The binder covered a long, almost entirely helical stretch of its target, a minor capsid protein. The surface was a strip of mostly nonpolar side chains, with polar and acidic residues along it, and the 70-residue minibinder lay against it with both of its helices.

Target sequence: MQERDNLYFNLPDATEKLAAELMEIAKKVSEGLGEIGDLSKIQEEIQAIQGNVDSLSGQIGLKASAADLEKVSGQVTSLTKTVSGKADSTRVKTVEDNITAINSTLASKADATRVKAVEDSVTAINNTLPNKADATRVKTVEDSITSINSTLKNKADTSAITDIQTKIDDLTSRVAALEDKPSS

Starting binder sequence: SRREEAIRKYKRTIDLLKSVIRVLEELAERARRKGDPISLQIAEQLESLVEGLKELIRQHEEQLREIEAQ

Here is the predicted structure of the unmutated complex.
């Protein structure tokens, strides 16, 4: 941060130093053209100064690019905050479509017989294990589903989409664990 | 005041670069008149420096415009 600003505010000072070096080499060239000095050594000094000119021009370009990047980064941050509050419509539509597909899968893959069998099993479990951890686990699953629905109503952002996928994965694992659980 | 100081420094520096360019252009012309192979190479090098300095002026003028617009 501070080093980027130093070149921006110190550019005239760096350029004045370069100008002084250029005037020193100009004096040497003027003397060398009068056949007093060694022009080959002066050529090497000119090449070094050309390198300094190119380096200064490059540093100015890099600082301008860094400033442009910081401006874009700030714009992205502001847009991200706006989108977090109102979510990109394409991403919201994708999440809505995925939720619709998930709900259809949950509803349409559970036929009435399987739902009835699960309900009867839940009833039997409730009768056998009243007030036990299993009732607590079912409540937790119901609460997770409610939380997923609430999260989607709150105009999901990237973080909220990640939360939904995590919750879906957890539900999948918990269903698998219930399927592996021995019946009494 | 700090903004006004920066504007003055940029304008002075741009004028300084223009003055340096004039000196280098004269020396490049002298070197071409001398005409031997080393002097011609020096002329080409000085002319390249002038092009680099013109780009520095453009960059300084761009920064000056940004400061003035603030």
């Amino acid at each position: 941060m501070q080093e980027r600003d130093n070149l921006y505010f110190n550019l005239p000072d760096a350029t004045e130093k370069l100008a002084a070096e250029l005037m020193e080499i100009a004096k040497k060239v003027s003397e060398g053209l009068g056949e007093i000095g060694d022009l080959s050594k002066i050529q090497e000094e000119i090449q070094a100064i050309q390198g300094n000119v190119d380096s200064l021009s490059g540093q100015i370009g890099l600082k301008a690019s860094a400033a442009d990047l910081e401006k874009v980064s700030g714009q992205v941050t502001s847009l991200t905050k706006t989108v977090s509050g109102k979510a990109d419509s394409t991403r919201v539509k994708t999440v809505e479509d995925n939720i619709t597909a998930i709900n259809s899968t949950l509803a349409s893959k559970a036929d009435a017989t399987r739902v009835k069998a699960v309900e009867d099993s839940v009833t039997a479990i409730n009768n056998t294990l009243p007030n036990k951890a299993d009732a607590t686990r079912v409540k937790t699953v119901e609460d997770s589903i409610t939380s997923i629905n609430s999260t989607l109503k709150n105009k999901a952002d990237t973080s909220a989409i990640t939360d939904i996928q995590t919750k879906i994965d957890d539900l999948t694992s918990r269903v698998a664990a219930l399927e592996d659980k021995p019946s009494s | 005041s700090r903004r006004e100081e920066a504007i003055r420094k940029y304008k002075r520096t741009i004028d300084l670069l223009k003055s340096v360019i004039r000196v280098l252009e004269e020396l490049a012309e002298r070197a071409r008149r001398k005409g031997d192979p080393i002097s011609l190479q020096i002329a080409e090098q000085l002319e390249s420096l002038v092009e680099g300095l013109k780009e520095l002026i453009r960059q300084h003028e761009e920064q000056l415009r940004e400061i003035e617009a603030q």

All structures and binding effects here were computed rather than measured, and may be mistaken. Each design added edits to the incumbent, the best binder up to that point.

## Design 1: T13W and L27I

With T13W and L27I together, the design ranked worse than the starting binder. In helix 1, Thr13 had rested on target Pro12 and Thr15, and Leu27 on target Ala26, Val29 and Ser30. The variant could not be placed reliably, so neither tryptophan's bulk nor isoleucine's branching could be singled out.

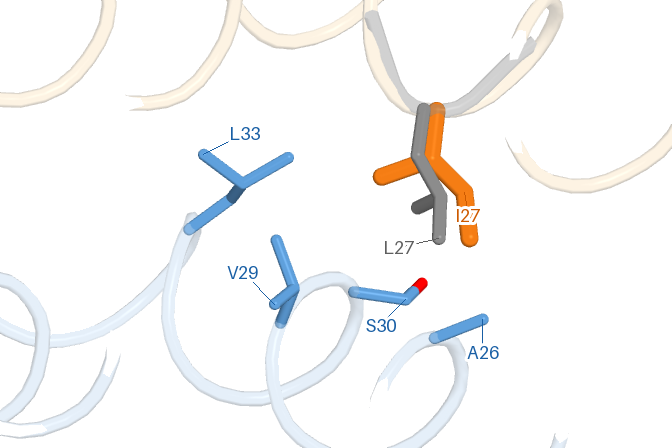
L27I beside target Ala26, Val29, Ser30 and Leu33, with the old side chain gray, the new one orange and target residues blue. Only one of the repeated predictions is pictured each time, with dashes for its possible hydrogen bonds; the discussion ignores those that don't recur across predictions.

## Design 2: L56K and H60Y

The helix 2 edits L56K and H60Y sharply reduced predicted binding. Binder Leu56 had packed against the target's Val53, Leu56 and Ser57, while binder His60 touched target Leu11 and hydrogen-bonded to Thr15. No dependable pose emerged; a charge in a greasy patch and a lost hydrogen bond were both plausible costs.

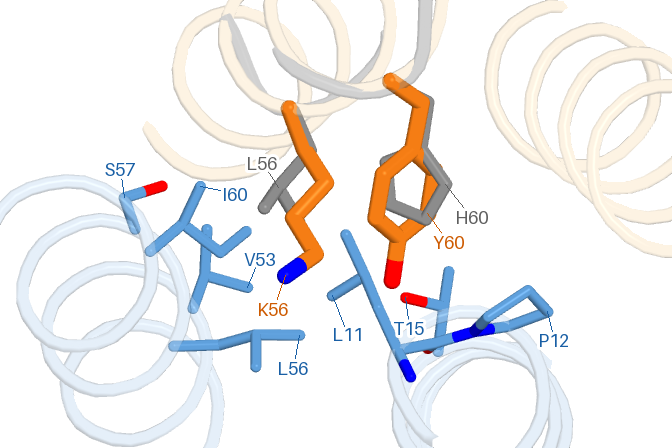
L56K and H60Y, laid onto the earlier pose, near target Leu11, Thr15, Val53 and Leu56.

## Design 3: K9R

K9R left predicted binding essentially unchanged and was not kept. Arginine preserved the lysine's packing on target Pro12 and its salt bridge to Asp13, and added another to Glu16. Such exposed ion pairs compete with water, perhaps explaining the lack of gain.

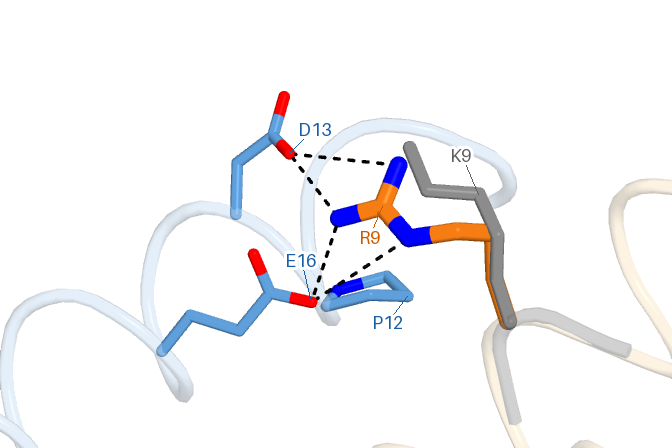
K9R with target Pro12, Asp13 and Glu16.

## Design 4: L49H

Predicted affinity fell with L49H. Midway along helix 2, Leu49 had nestled among target Leu22, Ile46, Ile49 and Gln50. The variant's placement was uncertain, but a flat, polar ring probably suited this largely aliphatic site poorly.

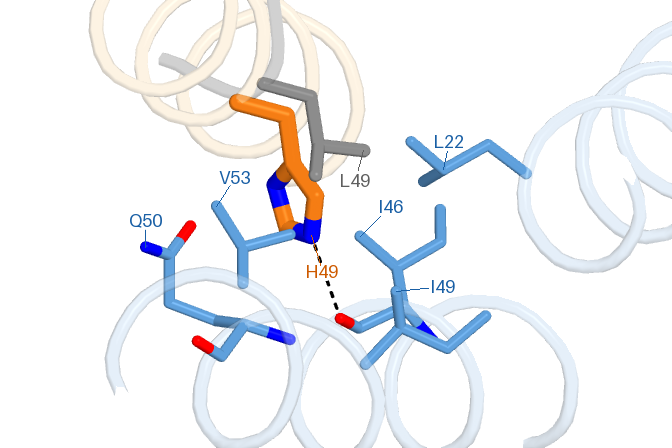
L49H among target Leu22, Ile46, Ile49 and Gln50.

## Design 5: L27F and Q41Y

L27F with Q41Y was strongly disfavored by the calculation. Aromatic rings replaced the leucine lying over target Ala26 and Val29 and the glutamine hydrogen-bonded to target Gln43. Without a trustworthy pose, either could have been responsible.

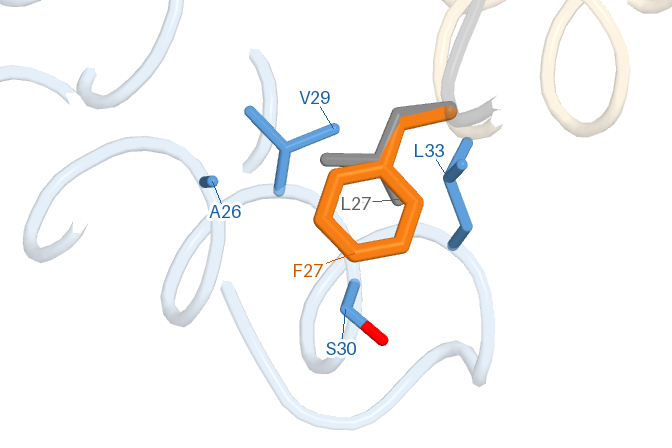
L27F, laid onto the earlier pose, beside target Ala26, Val29 and Ser30.

## Design 6: R30N and E66R

R30N and E66R ranked about level with the incumbent, which stayed. Binder Arg30 had hydrogen-bonded to target Ser30 and packed on Leu33; the shorter asparagine only grazed Leu33. Meanwhile, Arg66 formed a salt bridge to target Asp68, where the glutamate had made no lasting contact. Loss and gain may have cancelled.

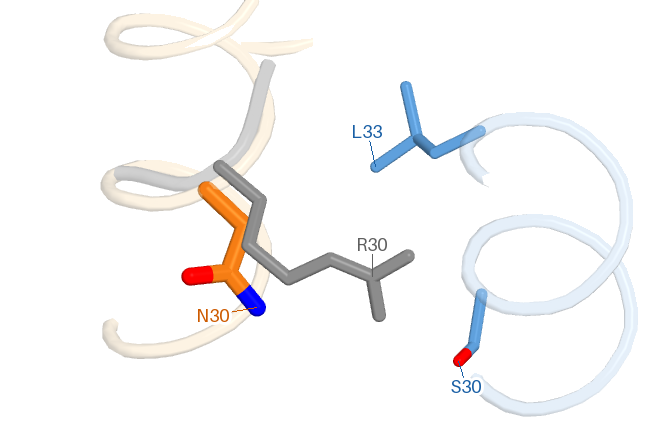
R30N with target Ser30 and Leu33.

## Design 7: S39M

The modelled interface deteriorated with S39M. Binder Ser39 had only brushed target Leu33 and Leu39, and those slight contacts did not explain the result. The variant had no reliable pose; possibly there was too little room for methionine.

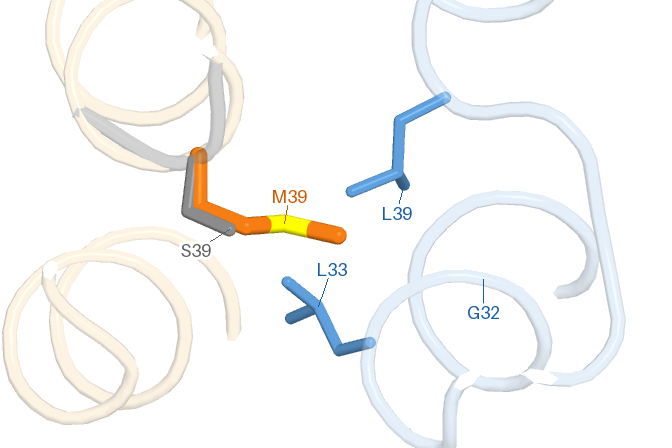
S39M, laid onto the earlier pose, near target Gly32, Leu33 and Leu39.

## Design 8: Q41K and I42F

Pairing Q41K with I42F lowered predicted affinity. Early in helix 2, Gln41 had hydrogen-bonded to target Gln43, and Ile42 had packed on target Leu39, Gln43 and Ile46. Phenylalanine may have crowded that spot, but the placement was doubtful and the lysine's part unknown.

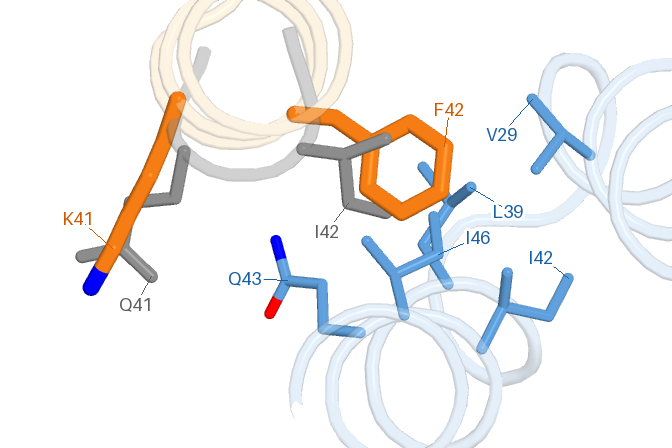
Q41K and I42F near target Val29, Leu39, Gln43 and Ile46.

## Design 9: R12Y and S39I

The design carrying R12Y and S39I ranked worse. Tyrosine could not reproduce binder Arg12's salt bridge to target Glu16, and isoleucine enlarged position 39, as methionine had. No convincing pose was found to separate these explanations.

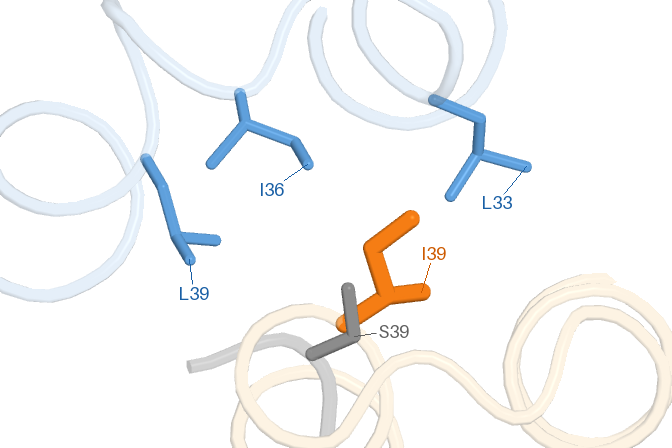
S39I beside target Leu33, Ile36 and Leu39.

## Design 10: L16K and A31W

Predicted binding was reduced by L16K and A31W. In helix 1, Leu16 had lain against target Glu16 and Ala19, and Ala31 against target Leu33. Lost nonpolar packing or an oversized ring might have been the cause, though the variant's position remained unresolved.

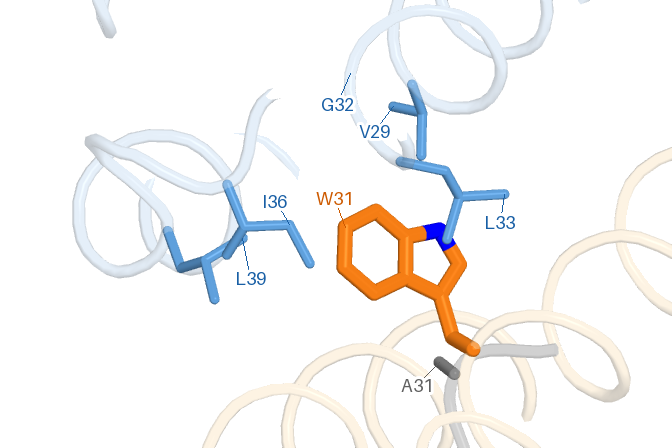
A31W near target Val29, Gly32, Leu33 and Leu39.

## Design 11: Q63L

Q63L improved the modelled interface and became the incumbent. Late in helix 2, the glutamine had just reached target Leu11; leucine lightly touched target Leu7, Tyr8, Leu11 and Ile60. Binder Ala6 also gained packing on target Phe9. A nonpolar side chain probably matched these hydrophobic surroundings better than an amide.

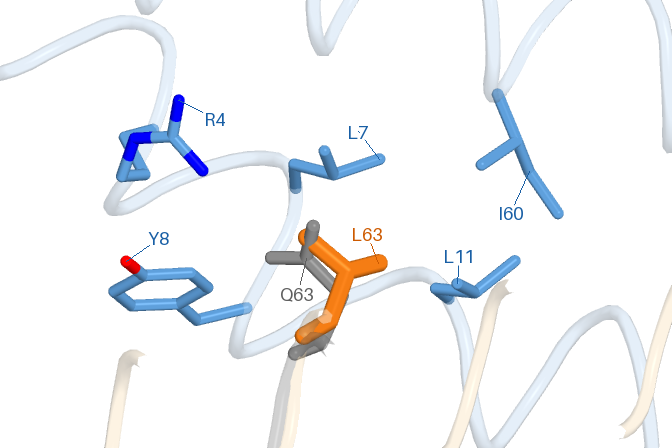
Q63L with target Leu7, Tyr8, Leu11 and Ile60.

## Design 12: L56K

On its own, L56K ranked far worse than the incumbent. Again no pose could be trusted, but the likely cost was a charge forced against the target's Val53 and Leu56. This edit alone could therefore have accounted for design 2, leaving the effect of H60Y unknown.

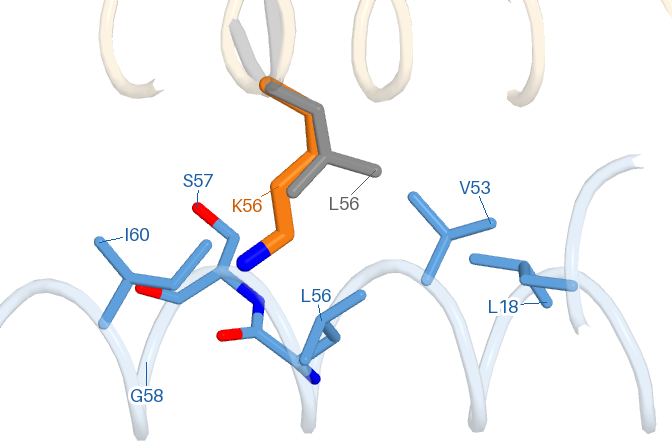
L56K, laid onto the earlier pose, near target Leu18, Val53, Leu56 and Ser57.

## Design 13: S19E

Predicted affinity rose with S19E, which was carried forward. Neither serine nor glutamate held a steady target contact, so nothing direct explained the gain. Elsewhere, binder Lys34 gained a hydrogen bond to the backbone of target Leu33, and binder Glu66 one to target Tyr8. Glutamate's greater helix propensity may have steadied helix 1.

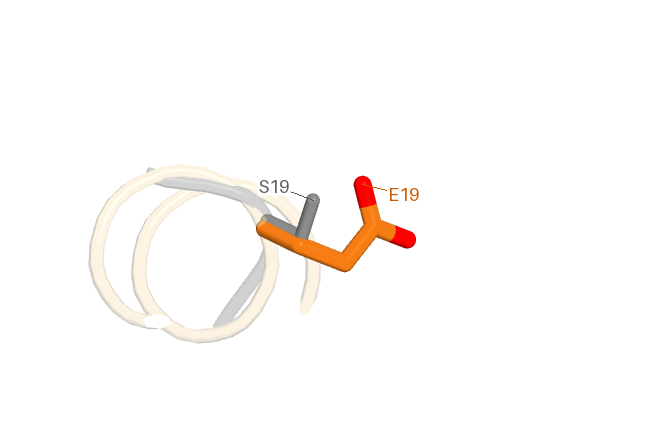
S19E, with no target residue near enough to be drawn.

## Design 14: I42T and E66Y

The calculation favored I42T with E66Y, and both joined the incumbent. Thr42 kept the packing on target Leu39 and hydrogen-bonded to Gln43, while binder Gln41 and Gln45 each lost a hydrogen bond to that residue. Glu66 had bonded to target Tyr8 but sat near the like-charged Asp68; Tyr66 shed that charge and packed on target Leu7 and Ala67. The start of helix 1 also gained contacts with target Asp5, Tyr8 and Phe9. Either edit could have supplied the benefit.

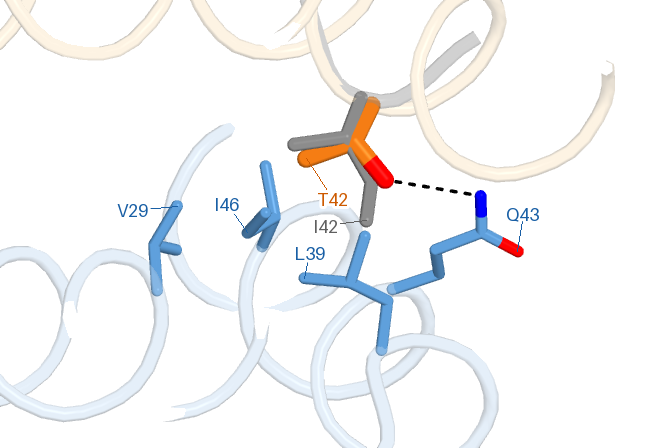
I42T with target Val29, Leu39, Gln43 and Ile46.

## Design 15: L49A

L49A reduced predicted binding. Alanine gave up the leucine's packing on target Leu22, Ile46 and Ile49 and scarcely reached Gln50, while neighboring binder Thr42 lost its contact with target Leu39. Together with L49H, this suggested that the site needed both bulk and nonpolar character.

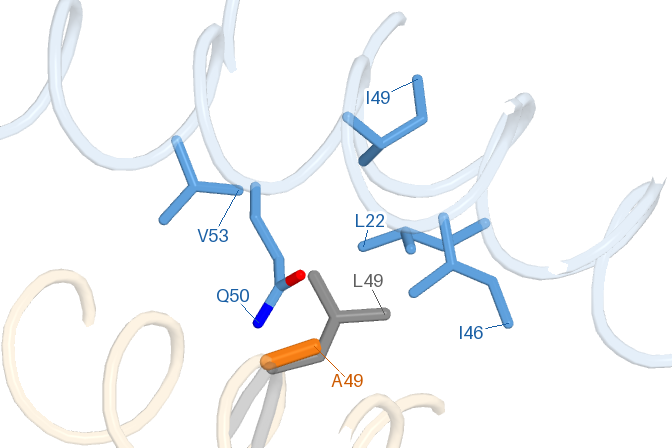
L49A among target Leu22, Ile46, Ile49 and Gln50.

## Design 16: K9T and L56M

With K9T and L56M the modelled interface improved, giving a new incumbent. Thr9 still rested on target Pro12 but gave up the salt bridges that Lys9 had by then formed to Asp13 and Glu16. Met56 retained the leucine's contacts and also reached target Leu18. A flexible, uncharged chain plausibly suited the patch where lysine had fared badly, although neither edit was tested alone.

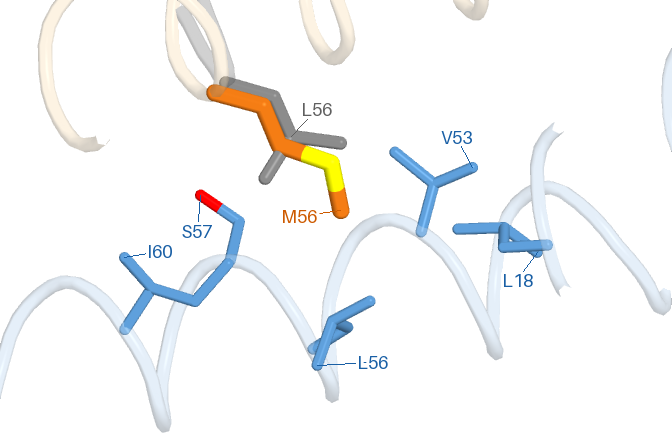
L56M with target Leu18, Val53, Leu56 and Ser57.

## Design 17: Y10F

Y10F was disfavored by the calculation. Binder Tyr10 had hydrogen-bonded to the backbone of target Leu7 and packed on Tyr8 and Pro12. Phenylalanine packed on Leu7 and Pro12 but lacked the hydrogen bond, and binder Arg3 lost its contact with target Tyr8. The hydroxyl probably helped anchor this end of helix 1.

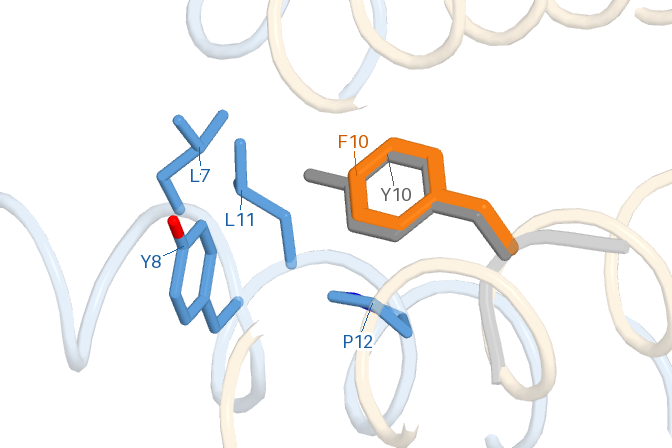
Y10F with target Leu7, Tyr8, Leu11 and Pro12.

## Design 18: Q41L and E55K

Q41L and E55K made no appreciable difference to predicted binding and were not adopted. Before and after, position 41 only skimmed target Gln43, and position 55 target Ser57. Both apparently lay too far toward the rim for their chemistry to matter much.

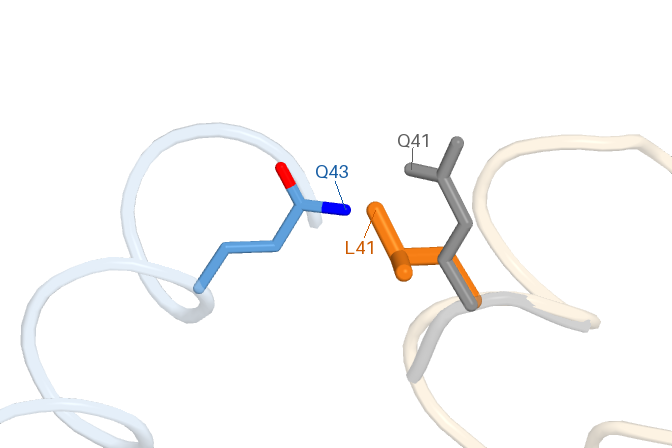
Q41L beside target Gln43.

## The resulting binder

Design 16 was the best overall, ranking far better than the start with a confidently predicted interface. It carried K9T, S19E, I42T, L56M, Q63L and E66Y.

Final binder sequence: SRREEAIRTYKRTIDLLKEVIRVLEELAERARRKGDPISLQTAEQLESLVEGLKEMIRQHEELLRYIEAQ

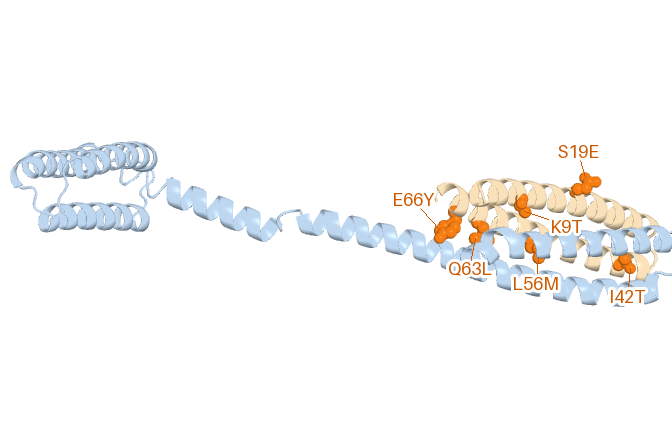
The final complex, target pale blue and binder pale orange, with side chains that differ from the start shown as orange spheres.

## What the target wanted

The predictions favored sizeable nonpolar side chains along helix 2: leucine at binder position 49 against target Leu22, Ile46 and Ile49, methionine or leucine at 56 against target Val53 and Leu56, and leucine at 63 near target Leu7. In helix 1, Leu16, Val20 and Leu27 continued this packing, though their individual contributions were never isolated.

Among polar contacts, the best supported was the hydrogen bond from binder Tyr10 to the backbone of target Leu7. Binder Thr42 against target Gln43 and binder Tyr66 against target Leu7 and Ala67 were favored as a pair, and glutamate at 19 helped without a steady contact. Salt bridges from position 9 appeared dispensable, and rim positions 41 and 55 tolerated change in the final background.

The calculations argued against a positive charge at binder position 56, a small or polar residue at 49, removing the hydroxyl at 10 and enlarging Ser39. Large aromatics at 13, 27, 31 and 42 also warranted caution, although each appeared only alongside another edit.